# Mutating an antibody Fv against topoisomerase II

The target is topoisomerase II from Gammaproteobacteria.

Target sequence, possibly a single domain (residues written without a prefix): MHTVIVDISISADEFIKHYQFSGAVVSTHSRDGRSVRFPANILQRFITHTGVKGSFRIQFDHGGKFSGVERL

Starting Fv (heavy chain H: and light chain L:, each numbered sequentially): VH: EVQLVQSGGDLVQPGGSLRLSCAVSGFTFSDYHMTWVRQAPGRGLEWVSLINTDDITHYADSVKGRFTISRDNSKNTLYLQMNSLRVEDTAVYYCARLLRIDGINRGLDYWGQGTLVTVSS VL: DIQMTQSPSALSASVGDRVTITCQASQDILSLLNWYQQKPGKAPKLLIYDASTLHTGVPSRFSGGGSGTDFTFTISSLQPEDIATYYCHQTLPAPMTFGQGTKVELK

In silico complex, binder last:
């Protein structure tokens, strides 16, 4: 298991149109510069009227699969 | 014409299992997100689950780990596998299609006729 | 989870009356709010989506309004066929929650 911290800023309109309930993948970099990819749908529960914005800790298992997310 | 025809409701004992089916026609099934919504007798509507067009699933906390939504696009059929059933799962279960226009959710525009699941000893 | 609170839980009105139902979300849901009509023994029927847009085939006496957290549903002149239970429903985050329902009866 390992974790990364990512900073996300996706507008509400963009998330609803392109990411909500989808299989789309977010491709970004962690604060320490590592390339990070994860399914956008893990962010679904964090959407508000301003979109998905903030810092998130993303957890991966030993096989590199998503295993958890929390807002910091 | 769009049709959602449900089957599989029954009387079961607590701890039992049941699979609900929702056969669809009149639209390209693989293009739509699908949902299950339930309604306990005399109560309001409760969202249960959603499956998107890529088989990504979402569940209400009350059913997570016990229920599994799935779809078979070759049979135009949506399923809900219900395991470890509880008395509080007693409800009419509806399948419904999520209307999306330009990627925006526009509500549940077509519903199945509902099927009753009764969980009692 | 977003709680959707409808008011009132029940009402009685006469044919021709203006009927108003409110729905409050526990947090801002933009305009992602739908209204359904359900008659006993039947599946719900979508009336309004996106807070104010009438679904195809819905009579113009039905209307919706609001945004953010406060929404209204109005029947401008109640007809006998409008006797039903009405639900609001948000589709911003999962879980996509419903209001508790408002039963509309004839006086």

All structures and mutation effects described here come from computational predictions, not from measurements.

Round 1. H:L50M/L:D28L/L:L32I ranks worse than the starting design, which remains the incumbent. Originally, H:L50 rests against target F21, L:D28 against H49 and L:L32 against I16. The variant cannot be placed reliably on the target, so its new contacts are unknown. With several parts of the interface changed at once, no single mutation can be blamed.

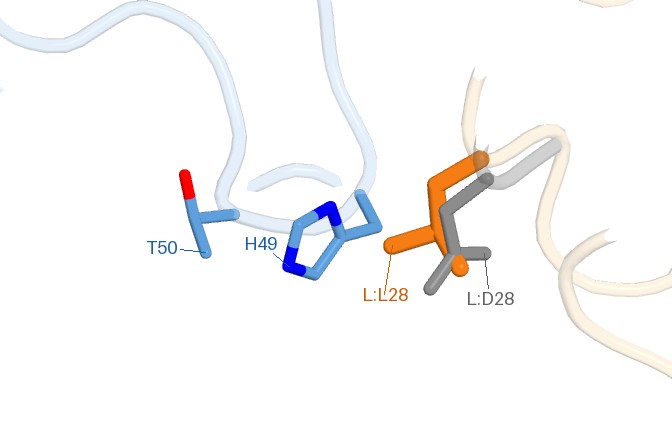
L:D28L overlaid on the incumbent's pose near H49 and T50, with the old side chain gray, the new one orange and target residues blue. Only one of the repeated predictions is pictured each time, with dashes for its possible hydrogen bonds; a bond that most other predictions lack is treated as absent in the text.

Round 2. H:I56V/L:L30Q/L:A94E brings a large predicted loss. In the incumbent, L:L30 lies against H49, while H:I56 grazes G23 and N41, and L:A94 grazes F21, Q44 and R45. No dependable pose emerges for the variant. Making L:30 polar or adding a charge at L:94 could be costly, but these effects cannot be separated.

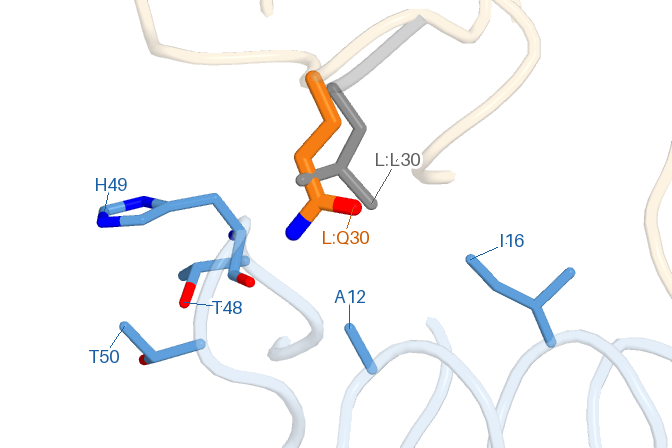
L:L30Q superimposed on the incumbent's pose, with target I16, T48 and H49.

Round 3. H:I56D/L:L30G/L:P93L is predicted to bind far worse, and its placement is uncertain. Glycine removes the side chain that meets H49, aspartate puts a charge near G23 and N41, and leucine replaces a proline lightly touching Q44 and I47. Gaining a glycine and losing a proline may also loosen the light-chain loops.

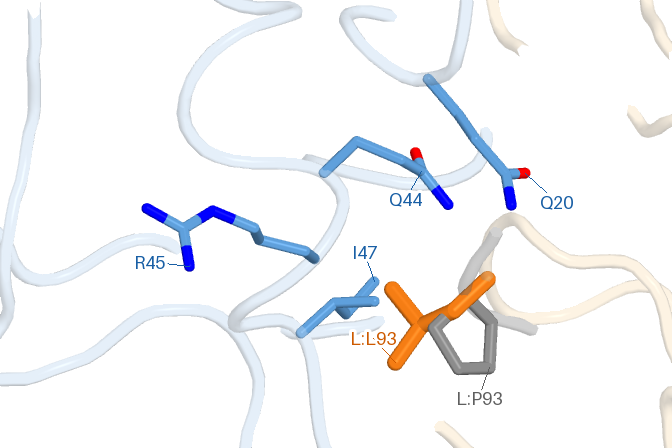
L:P93L laid onto the incumbent's pose beside target Q20, Q44, R45 and I47.

Round 4. L:L92T alone is predicted to be deleterious. This CDR-L3 leucine nestles against I16, I47 and T48, while its backbone hydrogen-bonds to Q20 and Q44. Threonine is shorter, more polar and branched close to the backbone, so it plausibly covers this largely hydrophobic patch less well, although there is no trustworthy pose to confirm that.

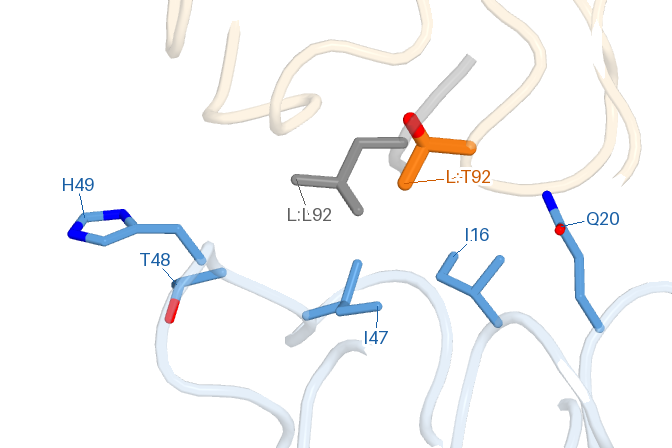
L:L92T among target I16, Q20, I47, T48 and H49.

Round 5. H:D102L/L:L32T ranks far worse. H:D102 in CDR-H3 only brushes K17, whereas L:L32 in CDR-L1 sits against I16. The pair removes a negative charge near a lysine and shortens a hydrophobic contact residue. Either could matter, and the variant's geometry is too uncertain to decide between them.

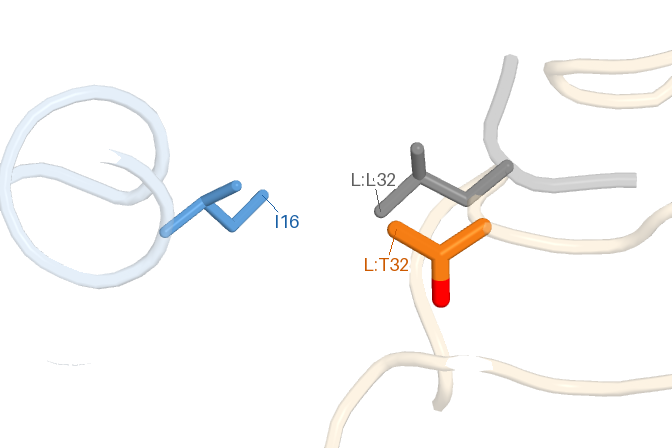
L:L32T next to target I16.

Round 6. L:L92A gives a large predicted loss, again without a reliable pose. Alanine keeps only a methyl group where leucine reaches I16, I47 and T48. Both alanine and threonine can still form backbone hydrogen bonds, so rounds 4 and 6 suggest that the nonpolar bulk of leucine matters, with the smaller replacement costing more.

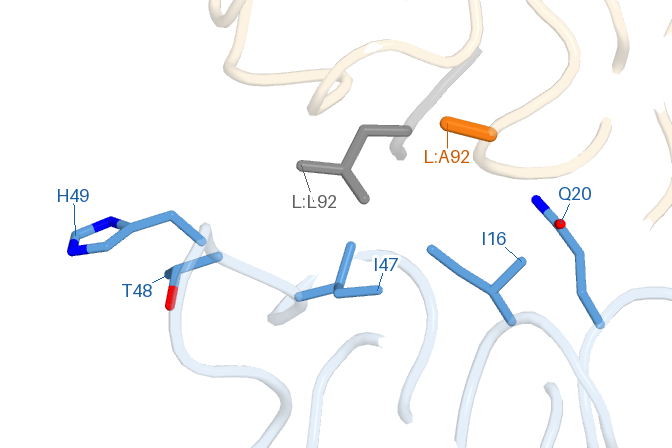
L:L92A with target I16, Q20, I47, T48 and H49.

Round 7. H:L50I/H:N105Y/L:T91N is predicted to bind worse. H:L50 and H:N105 both flank F21 in the incumbent, and the backbone of L:T91 bonds to Q20. Altered branching or a bulky tyrosine might disturb the fit around F21, but the new contacts cannot be established.

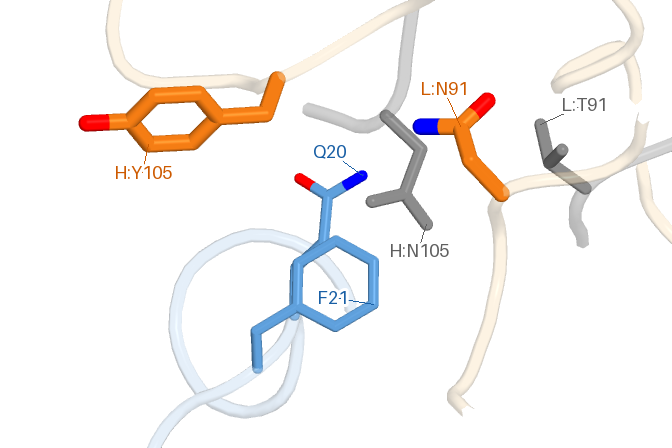
L:T91N and H:N105Y near target Q20 and F21.

Round 8. H:H58F/H:N105Q/L:L30I ranks better and becomes the incumbent. H:F58 keeps the contact with F21 using a more hydrophobic ring. H:Q105 also retains F21 and adds packing and a backbone hydrogen bond to Q20. L:I30 extends from H49 to I16, I47 and T48, and nearby L:D28 now meets T48 and hydrogen-bonds to H49. Broader nonpolar coverage is a plausible explanation, but the credit belongs to the set.

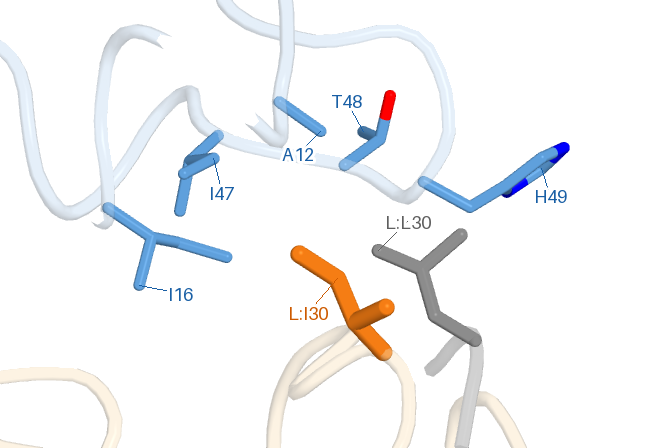
L:L30I beside target A12, I16, I47, T48 and H49.

Round 9. L:P93K is a predicted loss against the new incumbent. Lysine lies against Q44 just as proline does, and the L:L92 backbone regains a bond to Q20. However, L:Q27 loses its hydrogen bond to the Q44 backbone and its contact with R45, and L:A94 parts from F21. A positive charge near R45 may be unsettling these neighbors.

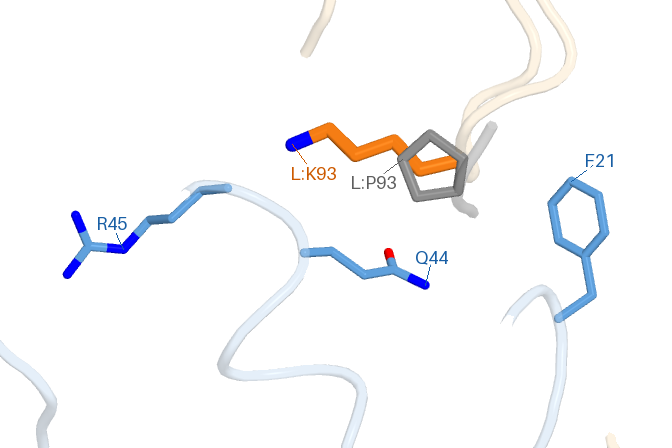
L:P93K with target F21, Q44 and R45.

Round 10. H:L98W/L:L92A/L:A94R is predicted to be strongly deleterious and yields no credible pose. It repeats the truncation of L:L92, which covers I16 and I47, and puts much larger residues at H:98 and L:94, both bordering F21. Crowding is possible, but round 6 suggests that L:L92A could account for the loss by itself.

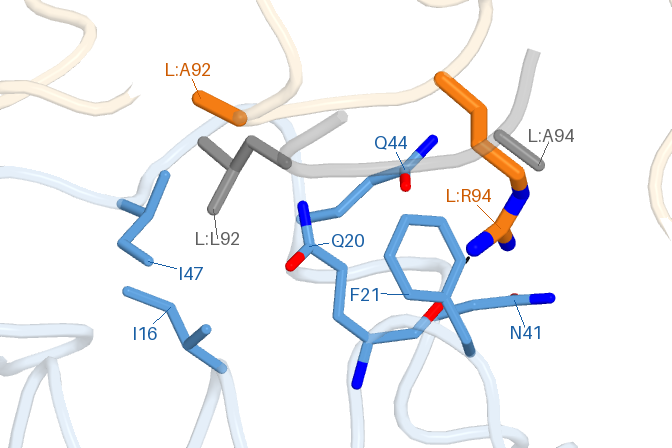
L:A94R and L:L92A amid target I16, F21, Q44 and I47.

Round 11. H:H33W/H:N52Y/L:T91M ranks far below the incumbent. Before mutation, H:H33 touches F21, H:N52 hydrogen-bonds to the F21 backbone, and the L:T91 backbone bonds to Q20. Every replacement is larger, and tyrosine lacks the amide of asparagine. The site may be overfilled, though the variant's arrangement is unresolved.

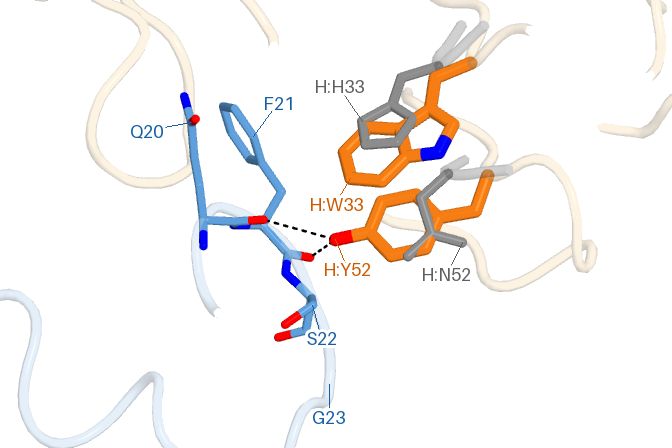
H:N52Y and H:H33W around target Q20, F21, S22 and G23.

Round 12. H:Q105N/L:T91S is predicted to be neutral, so the incumbent stays. Restored to asparagine, H:105 only skims Q20 and F21, while L:S91 preserves the backbone bond to Q20. Elsewhere H:I56 gains G23 and L:L92 bonds to Q20, but L:Q27 loses Q44 and R45, and L:I30 loses I16. The glutamine from round 8 thus appears dispensable, at least alongside L:S91.

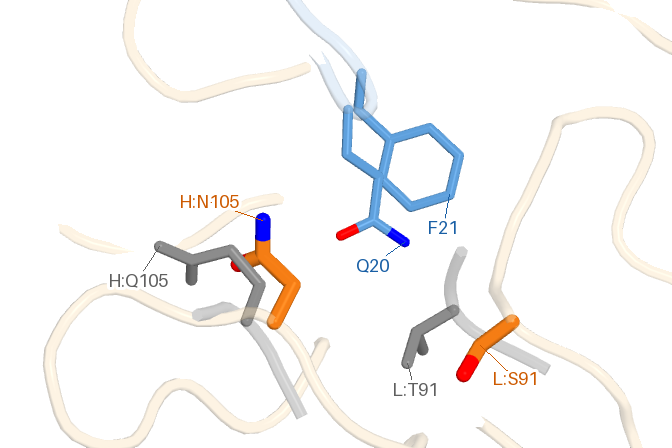
H:Q105N and L:T91S beside target Q20 and F21.

Round 13. L:L32S is predicted to bind worse. Serine scarcely reaches I16, against which leucine rests. H:Q105 also loses its bond to Q20 and L:Q27 its hold on Q44 and R45, although L:L92 gains a bond to Q20. Position L:32 seems to need reach, which would also fit the losses involving the β-branched isoleucine and threonine in rounds 1 and 5.

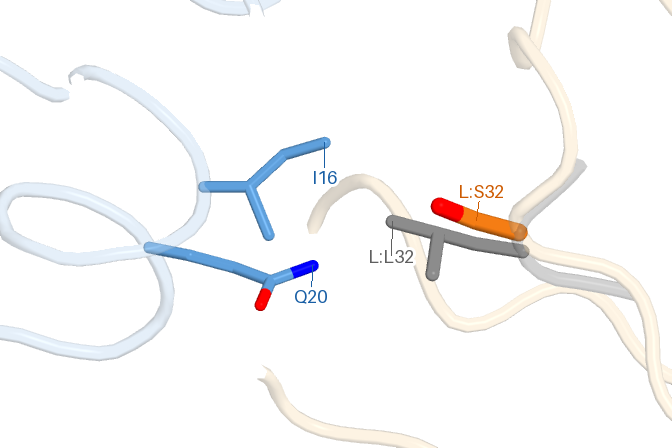
L:L32S near target I16 and Q20.

Round 14. H:D102R ranks about the same and is not kept. Arginine, like aspartate, makes only glancing contact with K17. Indifference to a charge reversal argues against an important salt bridge here, and hints that L:L32T is the more damaging mutation in round 5.

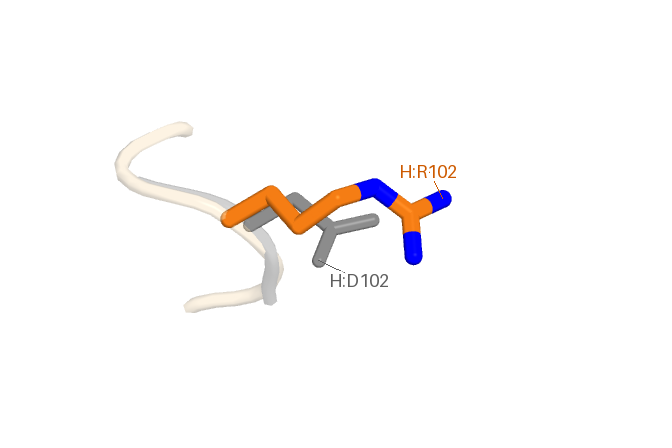
H:D102R, with no target residue close enough to be drawn.

Round 15. L:T91S/L:P93I delivers a predicted gain, and both mutations are carried forward. Serine maintains the backbone bond to Q20, and isoleucine the contact with Q44. L:D28 adds packing on H49, L:L92 bonds to Q20, and L:Q27 shifts its hydrogen bond from the backbone of Q44 to that of R45, while H:Q105 releases Q20. Uncharged isoleucine may suit the vicinity of R45 better than lysine does, but neither mutation is tested alone.

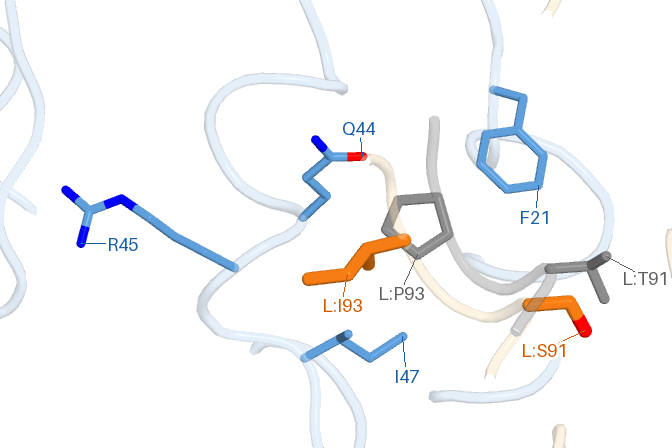
L:P93I and L:T91S with target F21, Q44, R45 and I47.

Round 16. L:L32K is predicted to bind better and joins the incumbent. Lysine lies against I16 as leucine does, presumably through its long hydrocarbon stem, which serine and threonine lack. No new contact appears, and H:I104 loses I16 and K17, so the contacts do not explain the gain.

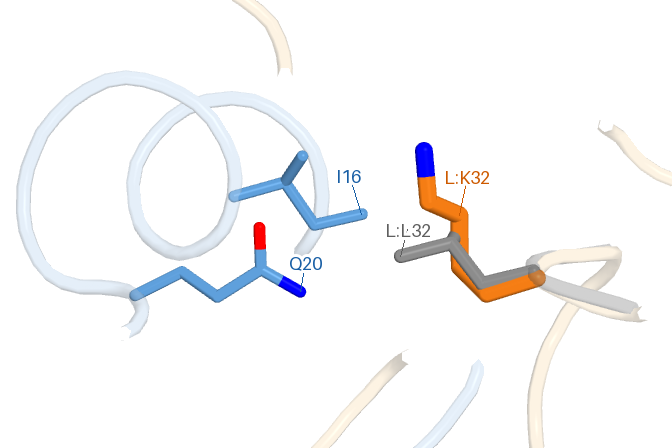
L:L32K beside target I16 and Q20.

The best design is the one from round 16, carrying H:H58F/H:N105Q/L:L30I/L:L32K/L:T91S/L:P93I. It ranks far better than the start, and its interface is predicted with moderate confidence.

Final sequence: VH: EVQLVQSGGDLVQPGGSLRLSCAVSGFTFSDYHMTWVRQAPGRGLEWVSLINTDDITFYADSVKGRFTISRDNSKNTLYLQMNSLRVEDTAVYYCARLLRIDGIQRGLDYWGQGTLVTVSS VL: DIQMTQSPSALSASVGDRVTITCQASQDIISKLNWYQQKPGKAPKLLIYDASTLHTGVPSRFSGGGSGTDFTFTISSLQPEDIATYYCHQSLIAPMTFGQGTKVELK

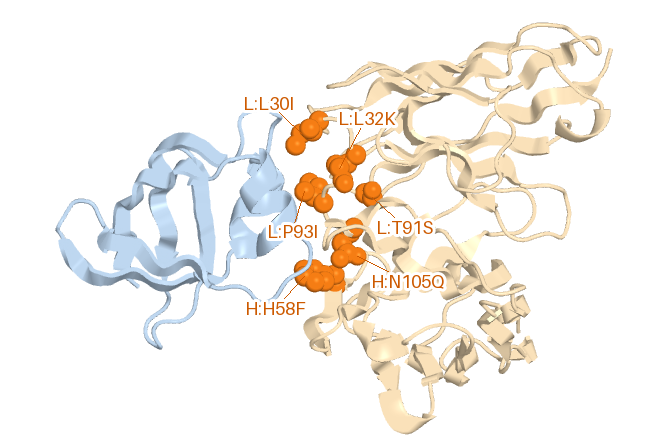
The final complex, with the target pale blue, the binder pale orange and side chains that differ from the start as orange spheres.

The predictions favor a binder that surrounds target F21 and covers the patch formed by I16 and I47. Around F21, they favor aromatic or aliphatic side chains, as in H:H33, H:L50, H:F58, H:L98 and L:M96, with H:N52 bonding to the target backbone. At I16 and I47, the clearest preferences are leucine at L:92 and a side chain at L:32 long enough to reach I16, with lysine ahead of leucine. L:I30 extends this coverage to T48 and H49, where L:D28 supplies hydrogen bonds. CDR-L3 holds Q20 and Q44 through its backbone, and the best design has small residues at L:91 and L:94 and a nonpolar one at L:93, although the support for these choices comes largely from combined mutations.

The predictions disfavor shortening L:92 or L:32 and placing lysine at L:93. Less directly, they also argue against charged residues at L:94 and combinations of much bulkier residues around Q20 and F21. Reversing the charge at the peripheral H:102 offers no predicted benefit.